# Nanobody designs against a DUF448 domain-containing protein from Brevibacterium paucivorans

Target sequence: MCVGCRKVEPTSKLSRFVSVQGSLTADTQRTLPGRGMWIHPTQACWKTARKKNAFARALRVRNLEVPDLPITESS

Starting nanobody, numbered sequentially along the chain: QVQLVESGGGLVQPGGRLRLSCAASGFTLSNAYVQWYRQSPGTERELVAAIWVAIGLADYGDSVKGRFTISRDNAKTTVYLEMNSLKPEDTATYYCSARDRGRHYWGRGTQVTVSS

The predicted pose of the binder on its target:
Amino acid sequence: MCVGCRKVEPTSKLSRFVSVQGSLTADTQRTLPGRGMWIHPTQACWKTARKKNAFARALRVRNLEVPDLPITESS
Amino acid sequence: QVQLVESGGGLVQPGGRLRLSCAASGFTLSNAYVQWYRQSPGTERELVAAIWVAIGLADYGDSVKGRFTISRDNAKTTVYLEMNSLKPEDTATYYCSARDRGRHYWGRGTQVTVSS
Repeated sequence: MCVGCRKVEPTSKLSRFVSVQGSLTADTQRTLPGRGMWIHPTQACWKTARKKNAFARALRVRNLEVPDLPITESS
Repeated sequence: QVQLVESGGGLVQPGGRLRLSCAASGFTLSNAYVQWYRQSPGTERELVAAIWVAIGLADYGDSVKGRFTISRDNAKTTVYLEMNSLKPEDTATYYCSARDRGRHYWGRGTQVTVSS
């Protein structure tokens, strides 16, 4: 399930991300251990997930370094 | 040894274009989140553009949206910033950074000057 739009998709349509050393990390080879999250590689799903703080919640981590957001989203 | 190296800066006239490069040496950017920042003397650092290299997902600051494009090469060792319709207010030192698996890398910066 995409953590942005919450649609159930084959994993072939989604990108896997994990937490490494408290940092959001792309896992395109699907080799990194631990809990993963899956998301569409689209602006819409990423903006929604950032707004909802879905990354840290999906990975079940208390603190997660997610890329800086000074680039503002239109509401 | 691992480093990021910016290049492509220079002096250009208003309305001109430049292409900056941010090259990774000793590693790839395949899993990285890469950002371009800029800073002029006496100002705060401004995030200009960013890209998740693995998936090609990019975002831009409002001041450059529509004029700048961030991209990467097929080998995912270099990230580019194509700057079009340059204005004097784009004059700054441009830095790239990469976040990769909890590691944070910075380049030393490249100067862009837009002046007649």

All structures and outcomes here are computed predictions, and none has been confirmed by experiment.

## S30->R and R99->V

What happens when the nanobody takes S30->R in CDR1 together with R99->V in CDR3?

Result: Predicted affinity is much higher, and this design becomes the parent sequence. R30 reaches target Q29, whereas serine had no stable contact. V99 gives up a salt bridge to target E65 and only grazes E65 and S23. Binder N31 gains hydrogen bonds to the backbone of target A26. Neither replacement can be credited alone.

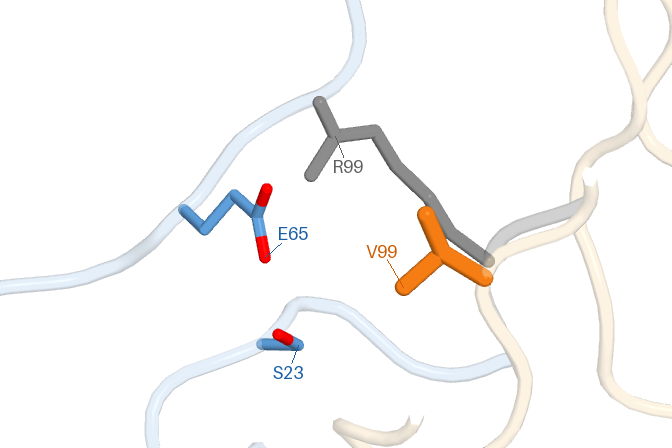
R99->V near target S23 and E65, with the old side chain gray, the new one orange and target residues blue. In every panel, a dashed line is a polar contact in that particular model; a bond that most other predictions lack is treated as absent in the text.

## A54->N

How does the nanobody respond to the polar replacement A54->N in CDR2?

Result: Predicted affinity is lower. Asparagine keeps alanine's contact with target T28 and adds a hydrogen bond to it. However, binder N31 trades its hydrogen bonds with target A26 for bonds with T28, which may be a poor exchange.

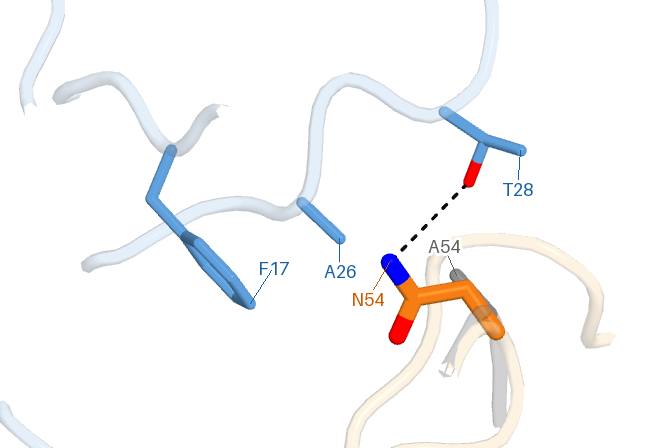
A54->N with target F17, A26 and T28.

## L57->H and A58->F

What do two rings in CDR2, from L57->H and A58->F, do?

Result: The pair gives much lower predicted affinity. L57 lay against target T42, Q43, W46 and L69. Histidine hydrogen-bonds to Q43 and W46 but leaves T42 and L69, while F58 keeps the backbone bond to Q43. The nanobody shifts, so the polar histidine, the bulky phenylalanine or both may fit poorly.

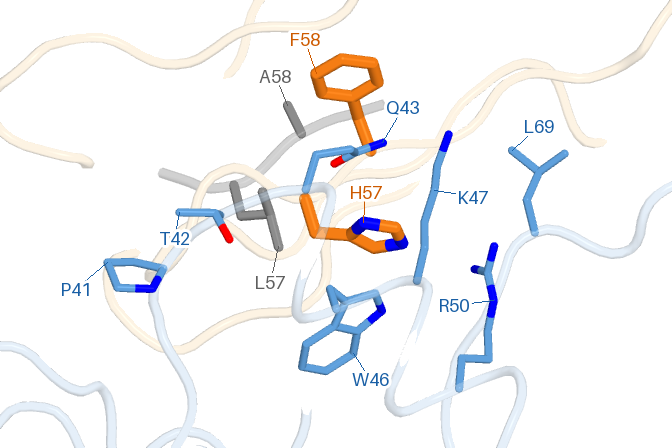
L57->H and A58->F near target T42, Q43, W46 and L69.

## N31->D

What follows from putting a negative charge into CDR1 with N31->D?

Result: This design has lower predicted affinity. N31 hydrogen-bonded to the backbone of target A26, whereas aspartate merely rests against A26 and bonds to target T28. Its side chain cannot donate a hydrogen bond as asparagine's can, which may explain the switch.

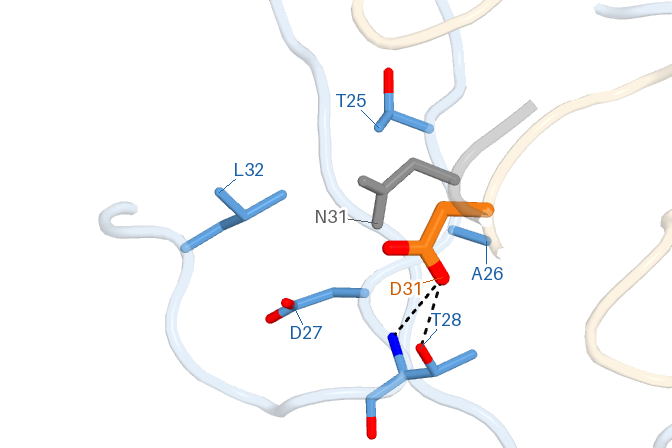
N31->D beside target A26 and T28.

## L57->S and R101->N

How does the design fare with L57->S in CDR2 and R101->N in CDR3?

Result: Predicted affinity is far lower, and no reliable binding arrangement emerges. L57 covered target T42, Q43, W46 and L69, and R101 lay on target V20 and T25. The shorter, polar side chains probably cover these surfaces less well, though their effects cannot be separated.

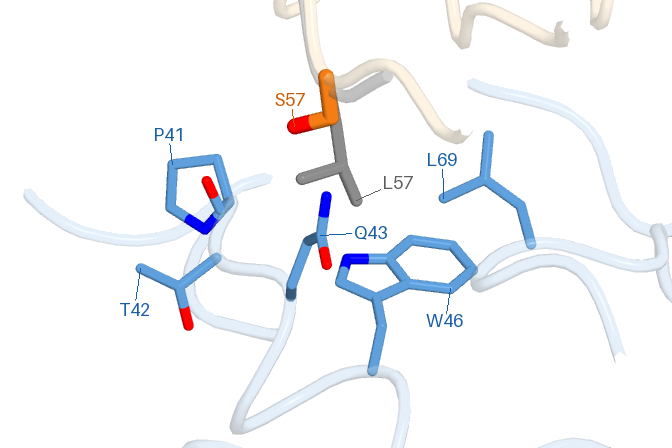
L57->S, laid onto the parent sequence's pose, near target T42, Q43, W46 and L69.

## A58->T

What is the effect of a branched side chain in CDR2, through A58->T?

Result: Affinity is predicted to be lower. The backbone hydrogen bond to target Q43 survives, and threonine adds no contact. Binder L47 moves from target I71 to L69 and P70, and binder N31 loses its bonds to target A26, suggesting that extra bulk disturbs the fit.

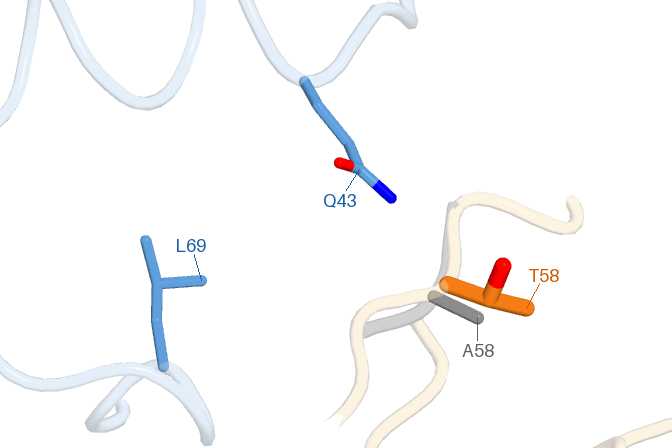
A58->T with target Q43 and L69.

## D59->N

What happens when D59->N removes a charge from CDR2?

Result: Predicted affinity comes out lower. D59 hydrogen-bonded to target Q43 and the backbone of I71, and lay against Q43, P70 and I71. Asparagine keeps the Q43 bond but exchanges the rest for contact with target L69, so losing the hold on P70 and I71 may be the cost.

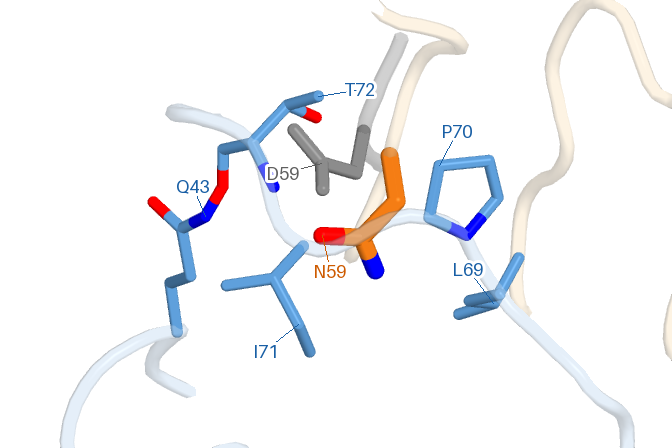
D59->N among target Q43, L69, P70 and I71.

## G102->D

How does CDR3 respond to gaining an acidic side chain through G102->D?

Result: Predicted affinity is much lower, and the nanobody cannot be placed with confidence. G102 skimmed target V20, Q21, S23 and T25. There may be no room for a side chain, or the loop may need a backbone shape that glycine adopts most easily.

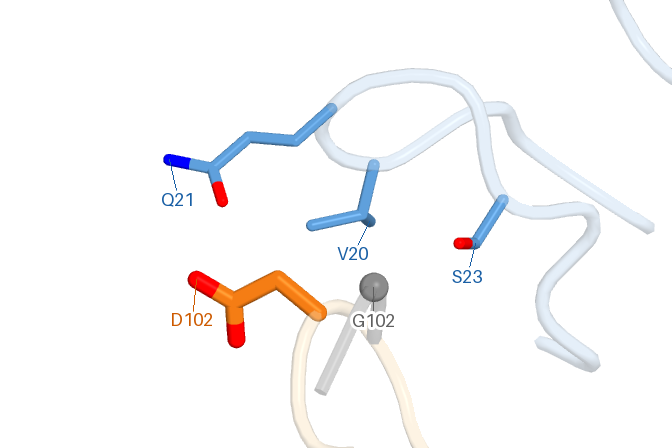
G102->D near target V20, Q21 and S23.

## D59->Q

What does a longer, neutral side chain from D59->Q do in CDR2?

Result: The replacement yields lower predicted affinity. Glutamine loses aspartate's hydrogen bonds to target Q43 and I71 and rests on target L69. Like asparagine, it leaves P70, apparently without enough in return.

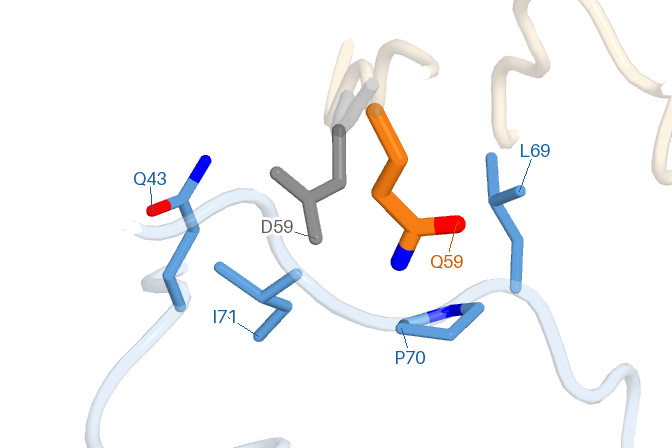
D59->Q with target Q43, L69, P70 and I71.

## V99->A

What comes of trimming a CDR3 side chain with V99->A?

Result: Predicted affinity is much lower. Valine only brushed target S23 and E65, and alanine has no lasting contact. So small a direct loss hardly explains the outcome. Binder N31 and D59 also lose bonds to the target backbone, so valine may help position the loops.

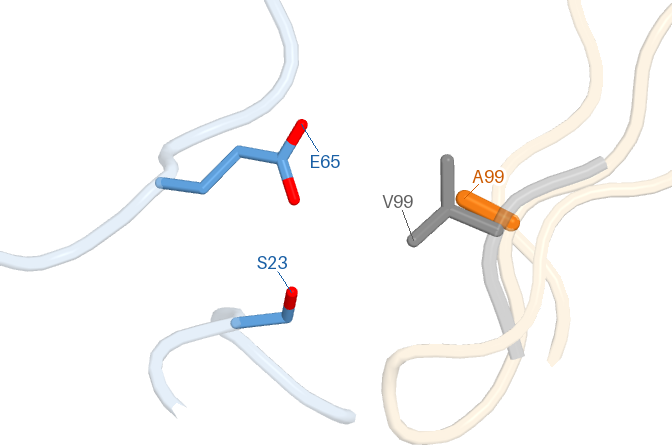
V99->A near target S23 and E65.

## H104->L

How does the hydrophobic replacement H104->L in CDR3 fare?

Result: It leaves predicted affinity far lower. Histidine hydrogen-bonded to target E65, while leucine has no polar group to offer the carboxylate and makes no persistent contact. Binder N31 also loses its bonds to target A26.

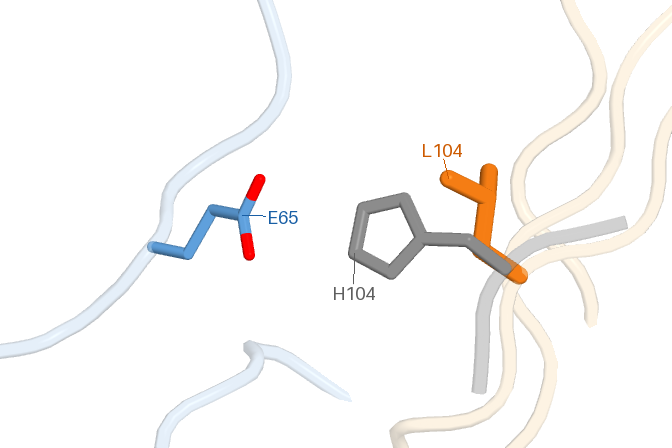
H104->L near target E65.

## I55->Y and G102->V

What happens with larger side chains from I55->Y in CDR2 and G102->V in CDR3?

Result: Predicted affinity is much lower, with no dependable model of the complex. I55 sat against target F17 and P41, where tyrosine may be too large. Valine may instead crowd the spot where G102 approached target V20, Q21, S23 and T25. Either could be responsible.

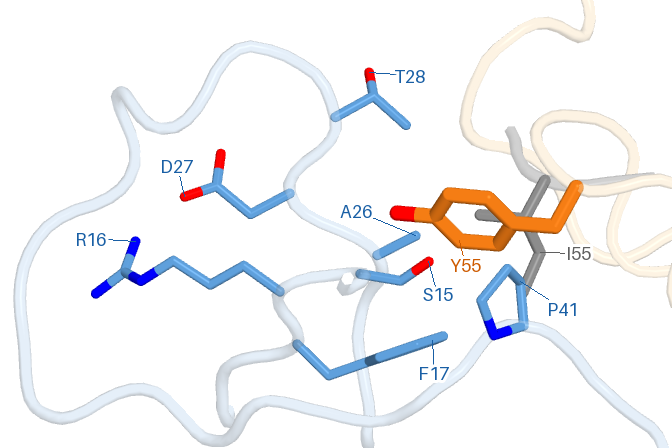
I55->Y near target F17 and P41.

## G102->L

What does G102->L alone do in CDR3?

Result: Predicted affinity is again far lower, and the nanobody's placement is uncertain. Hydrophobic leucine has the same effect as charged aspartate beside target V20, Q21 and S23. This points to a need for glycine's small size or flexibility.

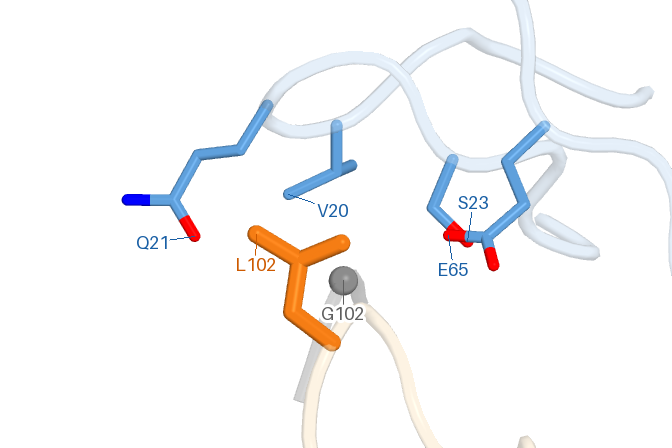
G102->L near target V20, Q21 and S23.

## D59->L

How does the design respond when D59->L puts a hydrocarbon side chain into CDR2?

Result: Predicted affinity is higher, making this the new parent sequence. Leucine gives up the hydrogen bonds to target Q43 and I71 but stays against Q43 and P70, unlike asparagine and glutamine. The nanobody shifts, bringing binder Y33 and Y37 onto target D68, with a hydrogen bond from Y37. These gains seem to outweigh the losses, which include binder N31's bonds to target A26.

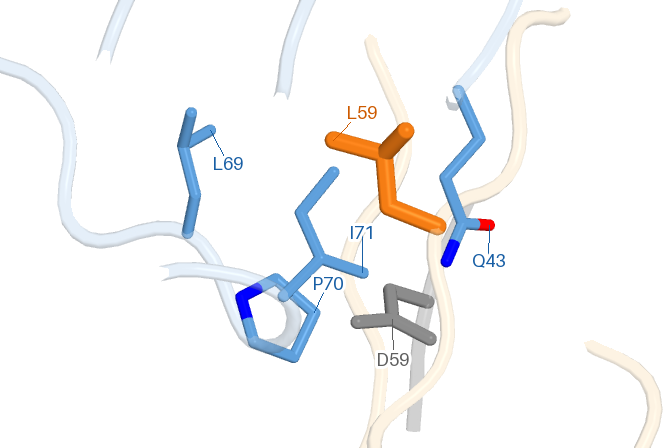
D59->L among target Q43, L69, P70 and I71.

## L59->A

What follows when L59->A shortens that CDR2 side chain?

Result: The design has much lower predicted affinity. Alanine touches target L69 and P70 but no longer rests on Q43, and binder Y33 and Y37 leave target D68. Leucine's bulk probably supports the shifted arrangement.

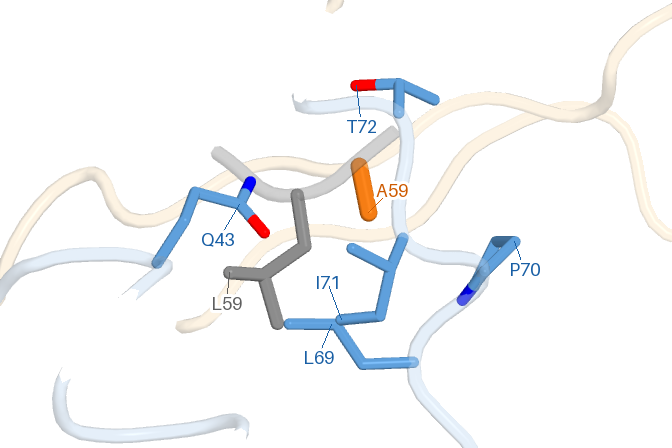
L59->A with target Q43, L69 and P70.

## H104->Y

What is the effect of a larger aromatic ring in CDR3, through H104->Y?

Result: Predicted affinity is far lower. Tyrosine hydrogen-bonds to target E65 as histidine did, and also lies against it. The contacts do not explain the drop, but a hydrogen bond to E65 is evidently not enough.

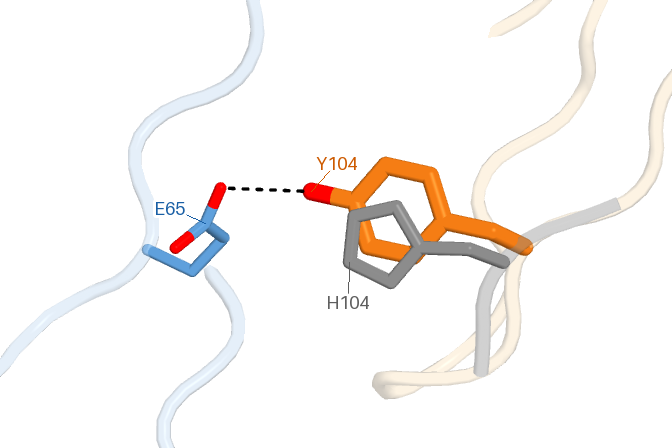
H104->Y beside target E65.

## H104->R

What happens when H104->R gives the same position a positive charge?

Result: Predicted affinity is higher, and the replacement joins the parent sequence. The hydrogen bond to target E65 becomes a salt bridge, a natural match for a carboxylate. Binder D62 also gains hydrogen bonds to the backbone of target I71 and E73, despite nearing E73's negative charge.

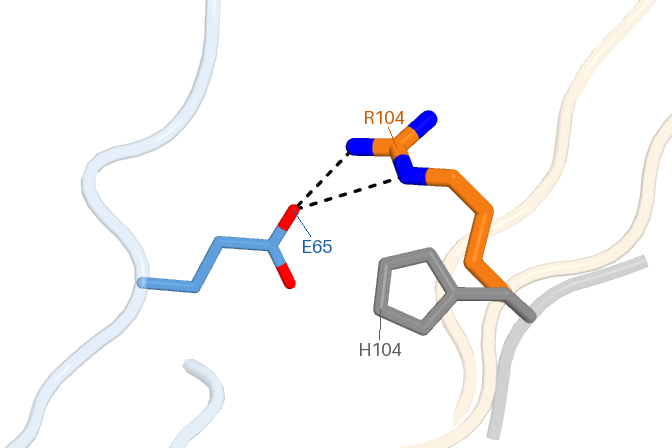
H104->R beside target E65.

## R101->T

How does the nanobody fare with the shorter CDR3 side chain from R101->T?

Result: Affinity is predicted to be much lower. Threonine touches target V20 just as arginine did, while binder D62 loses its bond to the backbone of target E73. Arginine's length or charge may matter, but the contacts leave the size of the drop unexplained.

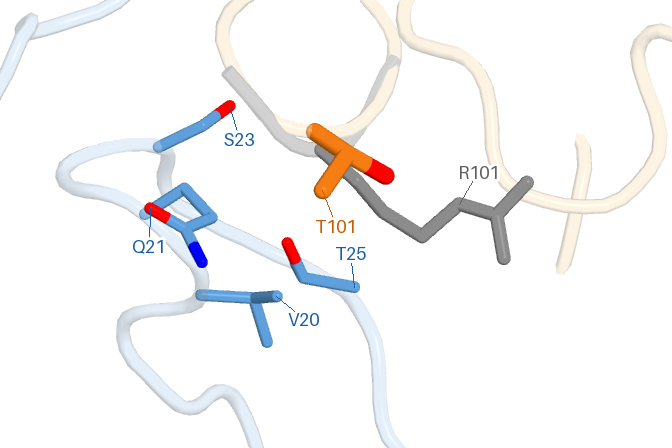
R101->T near target V20.

## R104->K

What does exchanging one basic residue for another, R104->K, do in CDR3?

Result: Predicted affinity is lower. Lysine retains the salt bridge to target E65, but binder D62 loses its contacts with target I71, T72 and E73. Arginine's longer reach and broad guanidinium group may hold the nanobody at a more favorable angle.

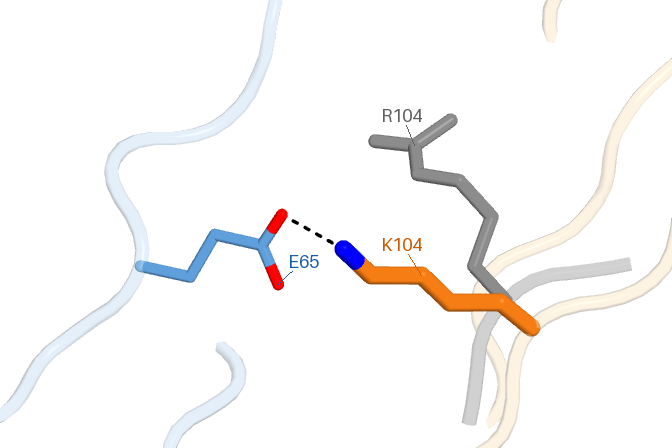
R104->K beside target E65.

## What this target wants from a binder

The best design carries S30->R, D59->L, R99->V and H104->R. Its modelled interface is confident, and its predicted affinity is much higher than the starting nanobody's.

Final sequence: QVQLVESGGGLVQPGGRLRLSCAASGFTLRNAYVQWYRQSPGTERELVAAIWVAIGLALYGDSVKGRFTISRDNAKTTVYLEMNSLKPEDTATYYCSAVDRGRRYWGRGTQVTVSS

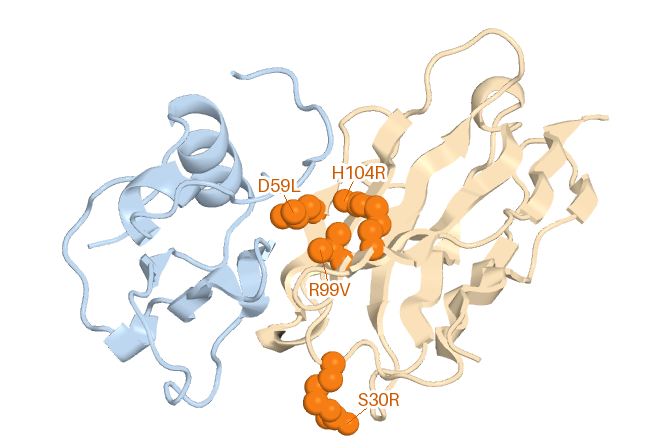
The final complex, with the target pale blue, the binder pale orange and side chains that differ from the start as orange spheres.

The predictions favor a hydrophobic CDR2. Binder W52 lies on target F17, L24, W46 and P67, with I55 on F17, L57 on P41, T42 and W46, and L59 on Q43 and P70. Alongside, binder Y33 and Y37 hydrogen-bond to target D68, L47 covers D68 to P70, and Y60 and D62 bond to Q43 and the I71 to E73 stretch, respectively. W52 and these neighboring residues were never varied, so their importance is inferred from contacts.

In CDR3, the predictions favor arginine at 104 for target E65, arginine at 101 against target V20, and glycine at 102, whose backbone bonds to target S23. Valine is preferred to alanine at 99, though it makes little contact.

They disfavor adding a side chain at binder position 102, shortening 59 or 101, placing an amide at 54 or 59, aspartate at 31, threonine at 58, and leucine, tyrosine or lysine at 104. Replacements at 55 and 57 lowered predicted affinity only in pairs, so the case against them is weaker. New hydrogen bonds did not reliably raise predicted affinity, so each is best weighed against the contacts lost elsewhere.